Designing a minibinder for Streptomyces chorismate mutase

The target is a Streptomyces chorismate mutase, or possibly one domain of it: MSTTAATTATTTRATGTAHGTEPPAGQIDDGRGRIDALDEQIIALVRERMTVSAGIQRARIASGGRRVHLAREMEILARYRDELGRPGTTMAMTLLELSRGRA

The starting design is a minibinder of 78 residues: SIEIVSEEEKEEILEEERRVFLKLAREYSREMRRAGGRGRRELREDLLSIFRFYKRLLVGEIGFDEEEVEEIIREALA

Modelled complex:
């Protein structure tokens, strides 16, 4: 099965082969590689978010402020719901729980 | 000097957070009133999951009375 991904097939008559023109398997493999890369980026962003959030929480506590800020969490949750629908709400709740350092 | 939070200050903090939560409950109650038929049941289930998330925060982190929070949720989703 030849790959029909957008890689370099145009340089030197790099076609899918004349005989092997049904390369959905190669296209699927390329897509899975891209998904894996995106997942790595998402995980890294979540970890960075957790670090930033922990720093903000420590600063608030050191200043005598509240440990939790309900209005802010509601704004975040609403944003995810607006952009991604109900699954986005679930994602936001998970992110907020991760930021609190729940075991 | 002593940095002790008085019972009056704790009560004020709780009242502020209660106001914010009641605003959310009113917004969800309006969503429920706009929904009809079978879609209303699905909406109720989704909003209940959000409310239970906030209930854990309010009761476990902020110190709200659990029965008070449950009553607010029931009224909003009625």
């Amino acid at each position: 099965m030849s790959t029909t991904a957008a890689t370099t097939a145009t340089t030197t008559r790099a076609t899918g082969t004349a005989h092997g023109t049904e390369p959905p398997a190669g296209q699927i493999d390329d897509g899975r590689g891209r998904i894996d890369a995106l997942d790595e980026q998402i995980i890294a962003l979540v970890r960075e978010r957790m670090t930033v959030s922990a720093g903000i929480q420590r600063a608030r506590i050191a200043s005598g402020g509240r440990r939790v800020h309900l209005a802010r969490e509601m704004e975040i949750l609403a944003r995810y719901r607006d952009e991604l629908g109900r699954p986005g709400t679930t994602m936001a709740m998970t992110l907020l729980e991760l930021s609190r350092g729940r075991a | 000097s002593i940095e002790i939070v008085s019972e009056e200050e704790k009560e004020e903090i709780l009242e502020e957070e209660r106001r914010v939560f009641l605003k959310l409950a009113r917004e969800y109650s309006r969503e429920m009133r706009r929904a009809g038929g079978r879609g209303r049941r699905e909406l109720r289930e989704d909003l209940l999951s959000i409310f239970r998330f906030y209930k854990r925060l309010l009761v476990g982190e902020i110190g709200f009375d659990e029965e008070e929070v449950e009553e607010i949720i029931r009224e909003a989703l009625a």

Every structure and outcome here is a model's prediction, not an experimental finding.

The target's site has a nonpolar middle, including Leu70, Met74, Leu77 and Met93, bordered by Arg66, Arg67, Arg81, Arg86 and Glu97. The binder meets it with two helices. Each mutant is made by editing the best binder so far, which we call the template.

Would Val20→Met be a stronger or a weaker candidate for binding? Result: neither; it is predicted to be equivalent. Valine, on the first helix, rests against the target's Leu70, Ala71 and Met74. Methionine keeps the latter two, and new contacts elsewhere may offset the loss of Leu70. We keep valine.

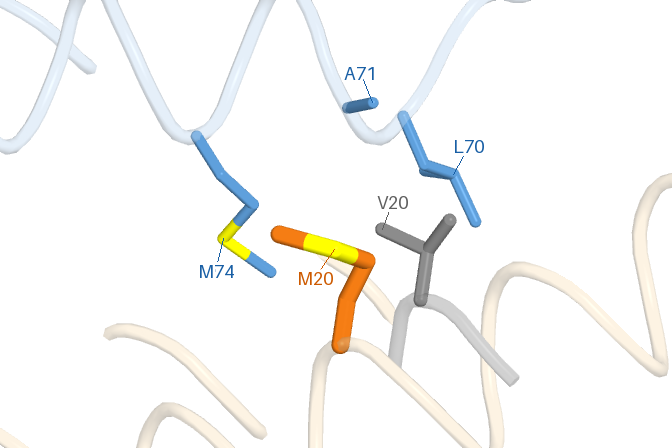
Val20→Met beside target Leu70, Ala71 and Met74, with the old side chain gray, the new one orange and target residues blue. The close-ups each come from a single predicted structure, whose polar contacts are dashed; the text counts only contacts that most of the models share.

What does Arg56→Glu do to affinity? Result: it lowers the predicted affinity. Arginine, on the second helix, forms a salt bridge with the target's Glu97, whereas the mutant cannot be placed reliably. Two negative charges facing each other are a likely cause.

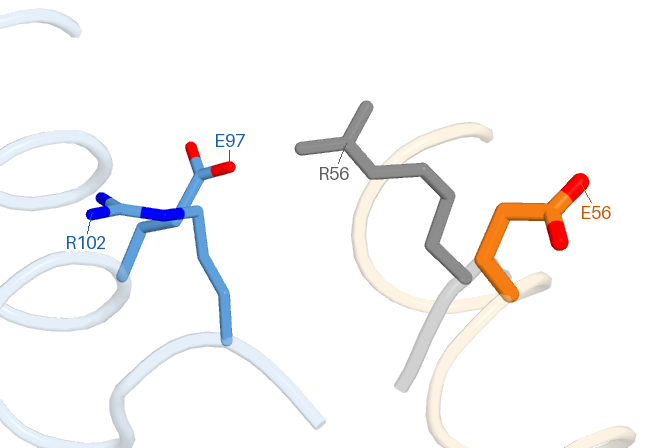
Arg56→Glu near target Glu97 and Arg102.

Is binding lower or higher after Leu43→Trp? Result: lower, as modelled. This second-helix leucine only grazes the target's Arg81, and with tryptophan no dependable complex emerges. The large ring may not fit, though the contacts do not settle this.

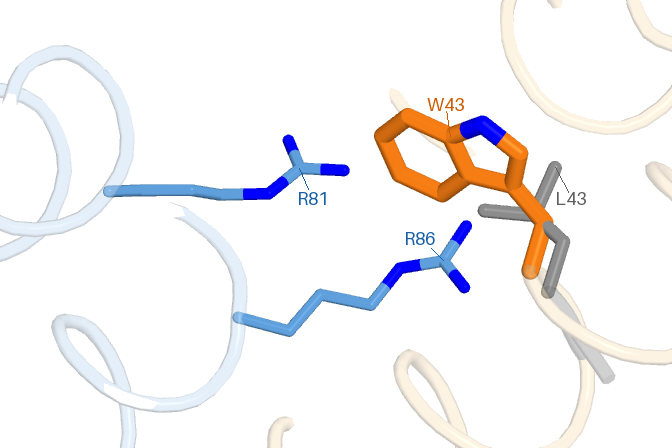
Leu43→Trp, overlaid on the earlier design's pose, near target Arg81 and Arg86.

True or false: compared with the template, Glu31→Lys changes binding very little. Result: false; predicted binding deteriorates. Glutamate on the first helix pairs with the target's Arg81. Lysine leaves the binder's placement uncertain, plausibly because the arginine repels it.

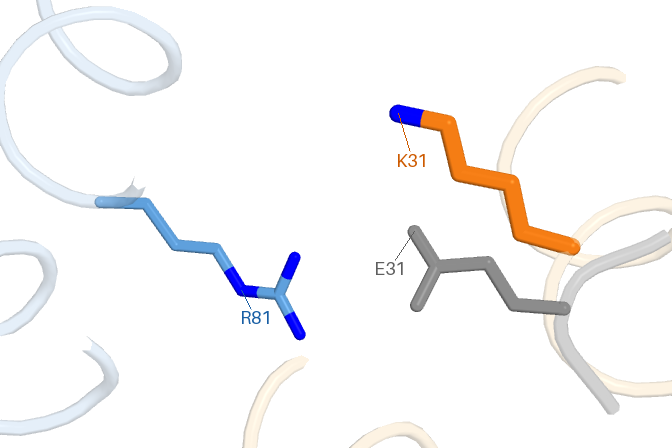
Glu31→Lys beside target Arg81.

Could you tell me whether Phe53→Leu improves affinity? Result: no, computed affinity drops. From the second helix, phenylalanine lies against the target's Leu77, Met93, Leu96 and Glu97. The mutant has no convincing bound arrangement, suggesting that leucine is too small or poorly shaped for this patch.

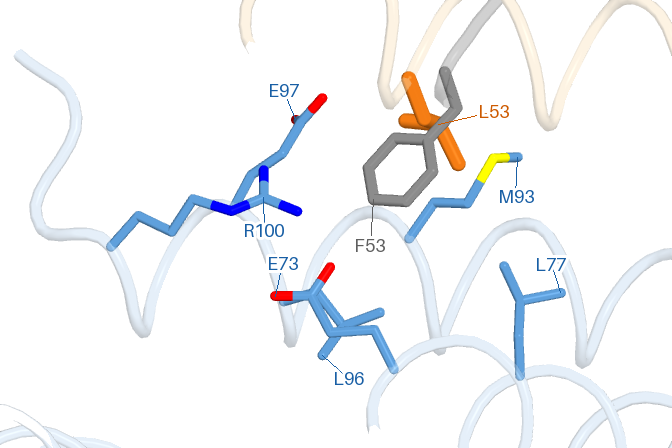
Phe53→Leu, overlaid on the earlier design's pose, among target Leu77, Met93, Leu96 and Glu97.

True or false: Asp46→Glu would outperform the template in binding. Result: true, it is predicted to. Aspartate, on the second helix, engages only the target's Arg86. Glutamate, one carbon longer, forms salt bridges with both Arg81 and Arg86 and a hydrogen bond with Thr89, so reach probably helps.

The binder also shifts. Its Ile4 and Glu9 gain backbone hydrogen bonds to the target's Arg67, while its Leu24 and Tyr54 draw away from the target's Met74 and Leu77, respectively. This mutant becomes the template.

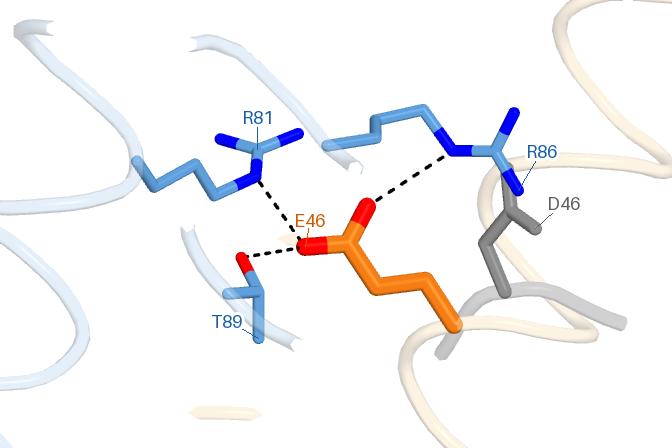
Asp46→Glu with target Arg81, Arg86 and Thr89.

Would Val20→Phe + Ile62→Met be a stronger or a weaker candidate? Result: weaker, the prediction suggests. Phenylalanine keeps the target's Met74 but loses Ala71, and methionine, on the second helix, gives up isoleucine's contact with the target's Val68. The binder's Ile4 and Glu9 also let go of the target's loop. We cannot assign the cost to either edit alone.

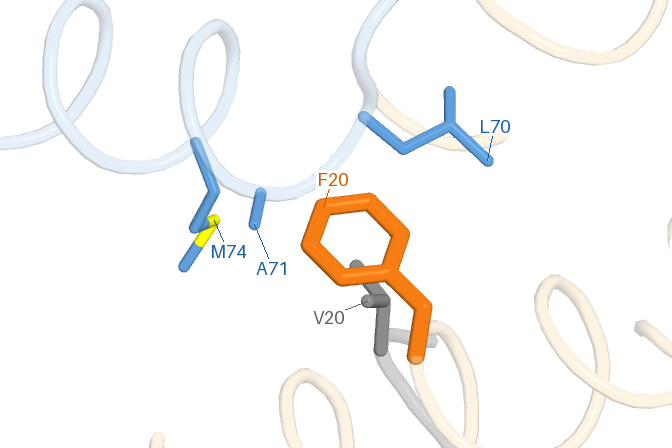
Val20→Phe beside target Leu70, Ala71 and Met74.

What does Ile4→Glu + Leu24→Ile do to affinity? Result: it lowers the modelled affinity sharply. Position 4, in a binder loop, loses its backbone hydrogen bond to the target's Arg67. On the first helix, Ile24 meets the target's Leu70 and Met74, where leucine only brushes Met74. The binder shifts, its Glu17 pairing with the target's Arg66 while its Glu9 and Glu16 lose hydrogen bonds to the target's backbone. Those losses may outweigh the gains, and either edit could be responsible.

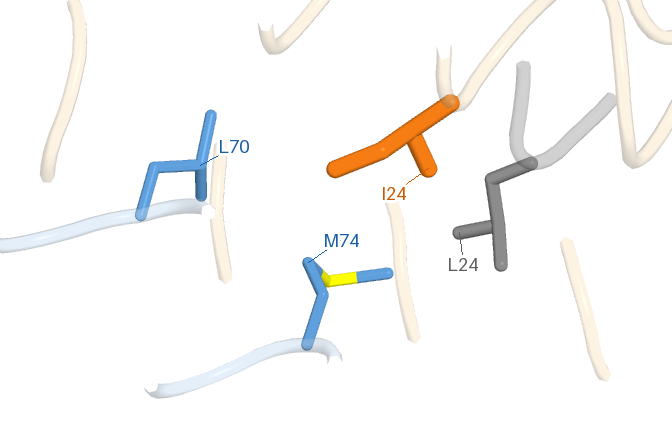
Leu24→Ile beside target Leu70 and Met74.

Is binding lower or higher after Tyr28→Glu? Result: much lower, as computed. This first-helix tyrosine lies against the target's Arg81 and hydrogen-bonds to it. Glutamate yields no trustworthy placement, so an attractive charge apparently cannot replace the ring's surface and reach.

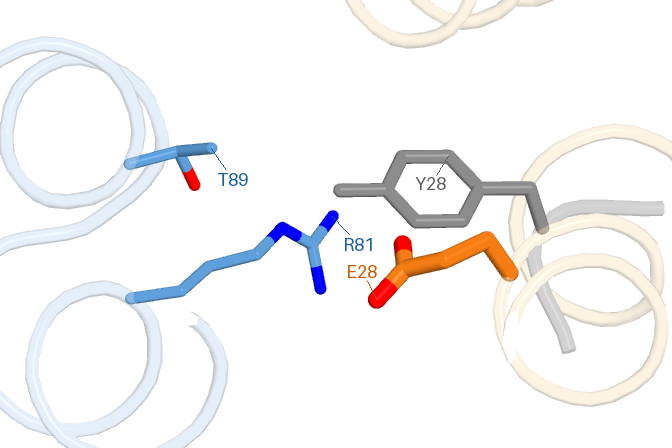
Tyr28→Glu, overlaid on the earlier design's pose, near target Arg81 and Thr89.

True or false: Glu16→Tyr changes binding very little. Result: false; predicted binding deteriorates greatly. From the first helix, glutamate forms a salt bridge with the target's Arg66 and hydrogen-bonds to the backbone of Leu70 and Ala71. With tyrosine the complex is uncertain, probably because a neutral ring cannot do both jobs.

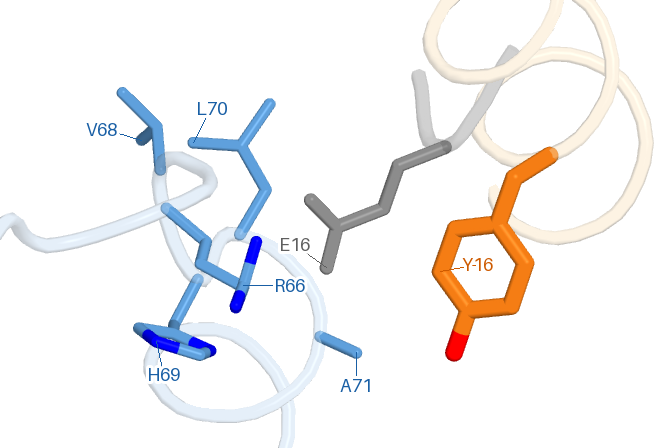
Glu16→Tyr near target Arg66, Leu70 and Ala71.

Can you say whether Leu57→Glu improves affinity? Result: no, expected affinity drops. Both side chains lean from the second helix onto the target's Arg100, and glutamate even adds a salt bridge. However, the binder's Ile4 and Glu9 lose their hold on the target's loop, which may cost more than the bridge repays.

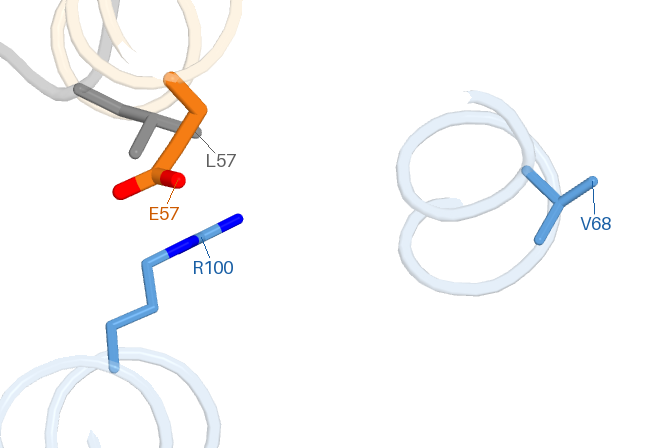
Leu57→Glu with target Val68 and Arg100.

True or false: Glu17→Leu would outperform the template. Result: true, by a wide predicted margin. Both first-helix side chains touch the target's Leu70, but leucine presumably suits that nonpolar neighbor better, since covering it strips no water from a charge. The binder's Ile13 also gains contact with the target's Val68, while its Arg56 loses the bridge to the target's Glu97. This mutant is our new template.

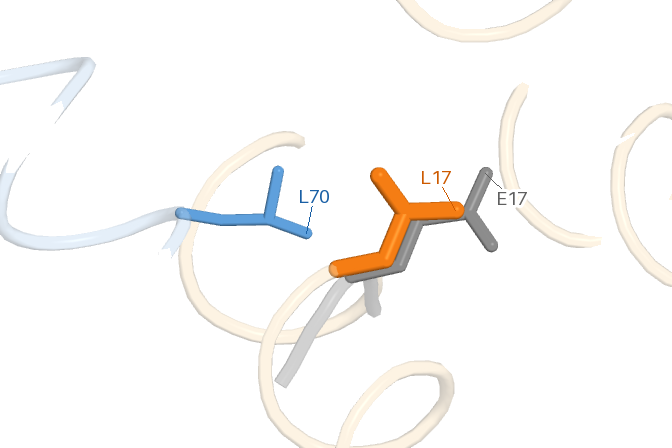
Glu17→Leu beside target Leu70.

Would Leu24→His be a stronger or a weaker candidate? Result: weaker, as modelled. Histidine meets the target's Met74 more fully than leucine does, and the binder's Phe21 and Ile50 join it there. Yet Ile50 leaves the target's Met93, and the binder's Phe53 leaves the target's Glu97, apparently a poor exchange.

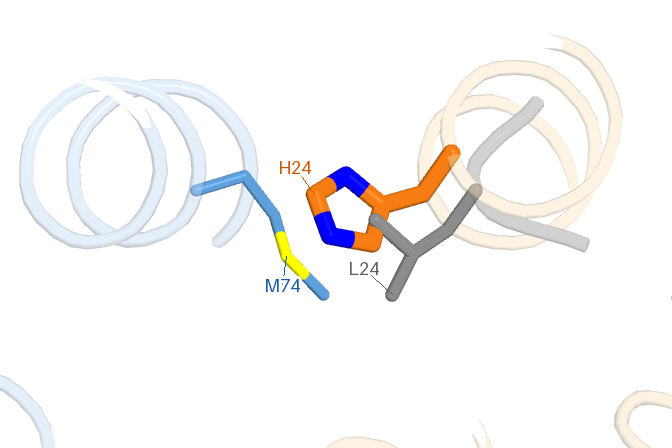
Leu24→His beside target Met74.

What does Glu31→Asn do to affinity? Result: nothing meaningful; predicted affinity holds steady. The bridge to the target's Arg81 disappears, along with some neighboring contacts to Arg81 and Arg86. That bridge therefore seems dispensable, and lysine's earlier cost more likely comes from its positive charge. We keep glutamate.

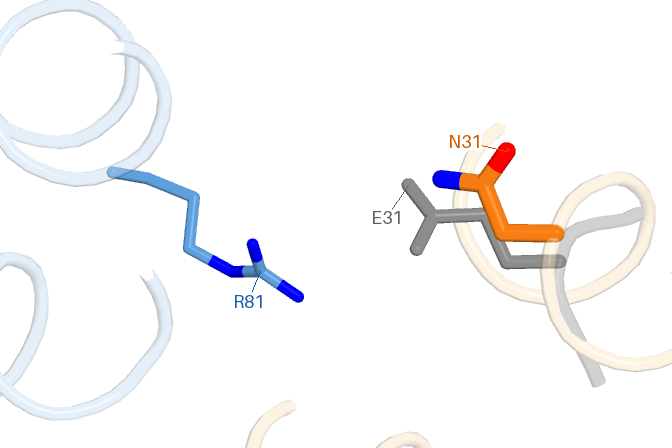
Glu31→Asn beside target Arg81.

Is binding lower or higher after Glu61→Arg + Ile62→Tyr? Result: higher, as computed. On the second helix, position 61 trades a salt bridge with the target's Arg102 for contact with Arg100 and hydrogen bonds to the backbone of Arg100 and Gly101. Tyrosine settles against the target's Val68, which isoleucine now scarcely reaches. Either edit or both may help, and both enter the template.

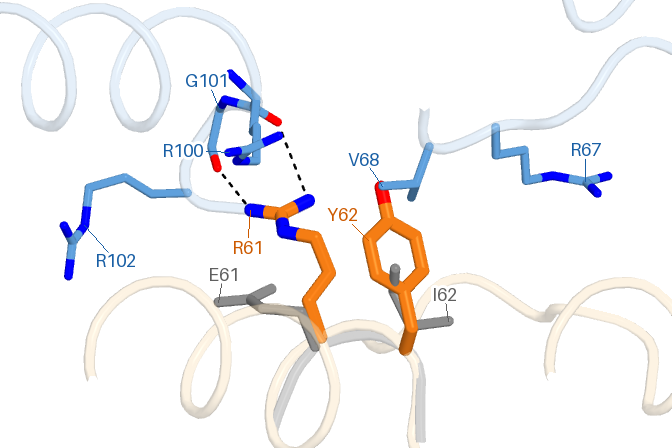
Glu61→Arg + Ile62→Tyr with target Val68, Arg100, Gly101 and Arg102.

True or false: Glu12→Ala changes binding very little. Result: true, in the prediction. Either side chain on the first helix only skims the target's Arg66, so little seems at stake. The template stands.

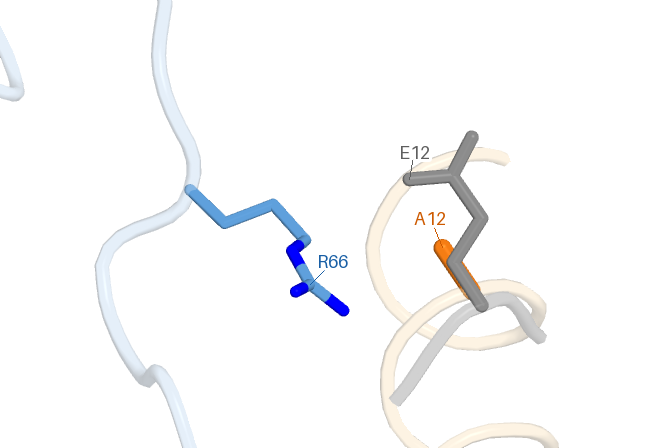
Glu12→Ala near target Arg66.

Would you tell me whether Glu3→Asp improves affinity? Result: no, modelled affinity is steady. This loop residue keeps its charge and its glancing contact with the target's Arg67. We keep glutamate.

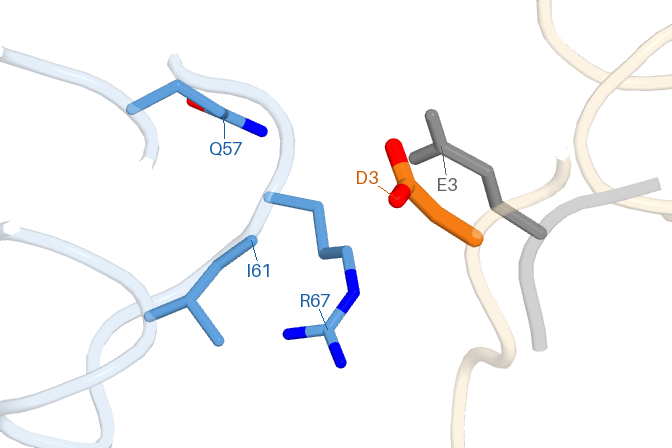
Glu3→Asp near target Gln57, Ile61 and Arg67.

The best design overall carries Glu17→Leu + Asp46→Glu + Glu61→Arg + Ile62→Tyr. It is predicted to bind far better than the start, and its interface is modelled with confidence.

Its sequence is: SIEIVSEEEKEEILEELRRVFLKLAREYSREMRRAGGRGRRELREELLSIFRFYKRLLVGRYGFDEEEVEEIIREALA

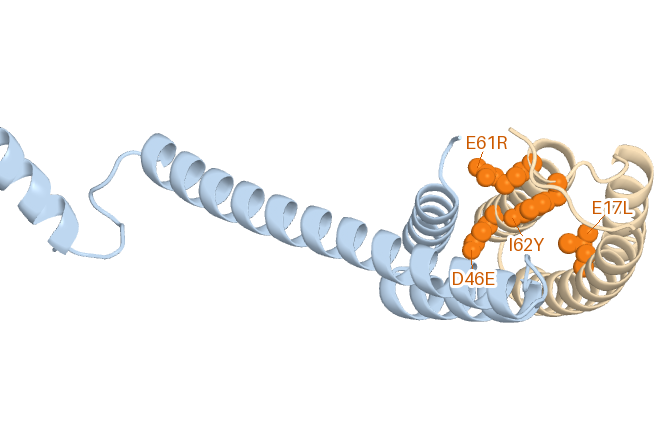
The final complex, with the target pale blue, the binder pale orange and side chains that differ from the start as orange spheres.

What, then, does this target want? Over its Val68, Leu70, Ala71 and Met74, the predictions favor nonpolar surface, most clearly the binder's Leu17, alongside Ile13, Tyr54 and valine or methionine at 20. Against the target's Met93, they favor an aromatic Phe53, accompanied by Ile50.

Around the edge, they favor binder glutamates at 16, for the target's Arg66 and nearby backbone, and at 46, for its Arg81 and Thr89, with a tyrosine at 28 against Arg81. The binder's Leu57 and the pair Arg61 and Tyr62 complete the contacts around the target's Arg100 and Val68. Binder positions 3, 12 and 31 allow some latitude.

The predictions disfavor reversing the binder's charge at 31 or 56, giving up the rings at 28 or 53, and placing tyrosine at 16, histidine at 24, tryptophan at 43 or glutamate at 57. Several poorer mutants also detach the binder's Glu9 from the target's loop, so a new contact is best weighed against what the rest of the interface loses.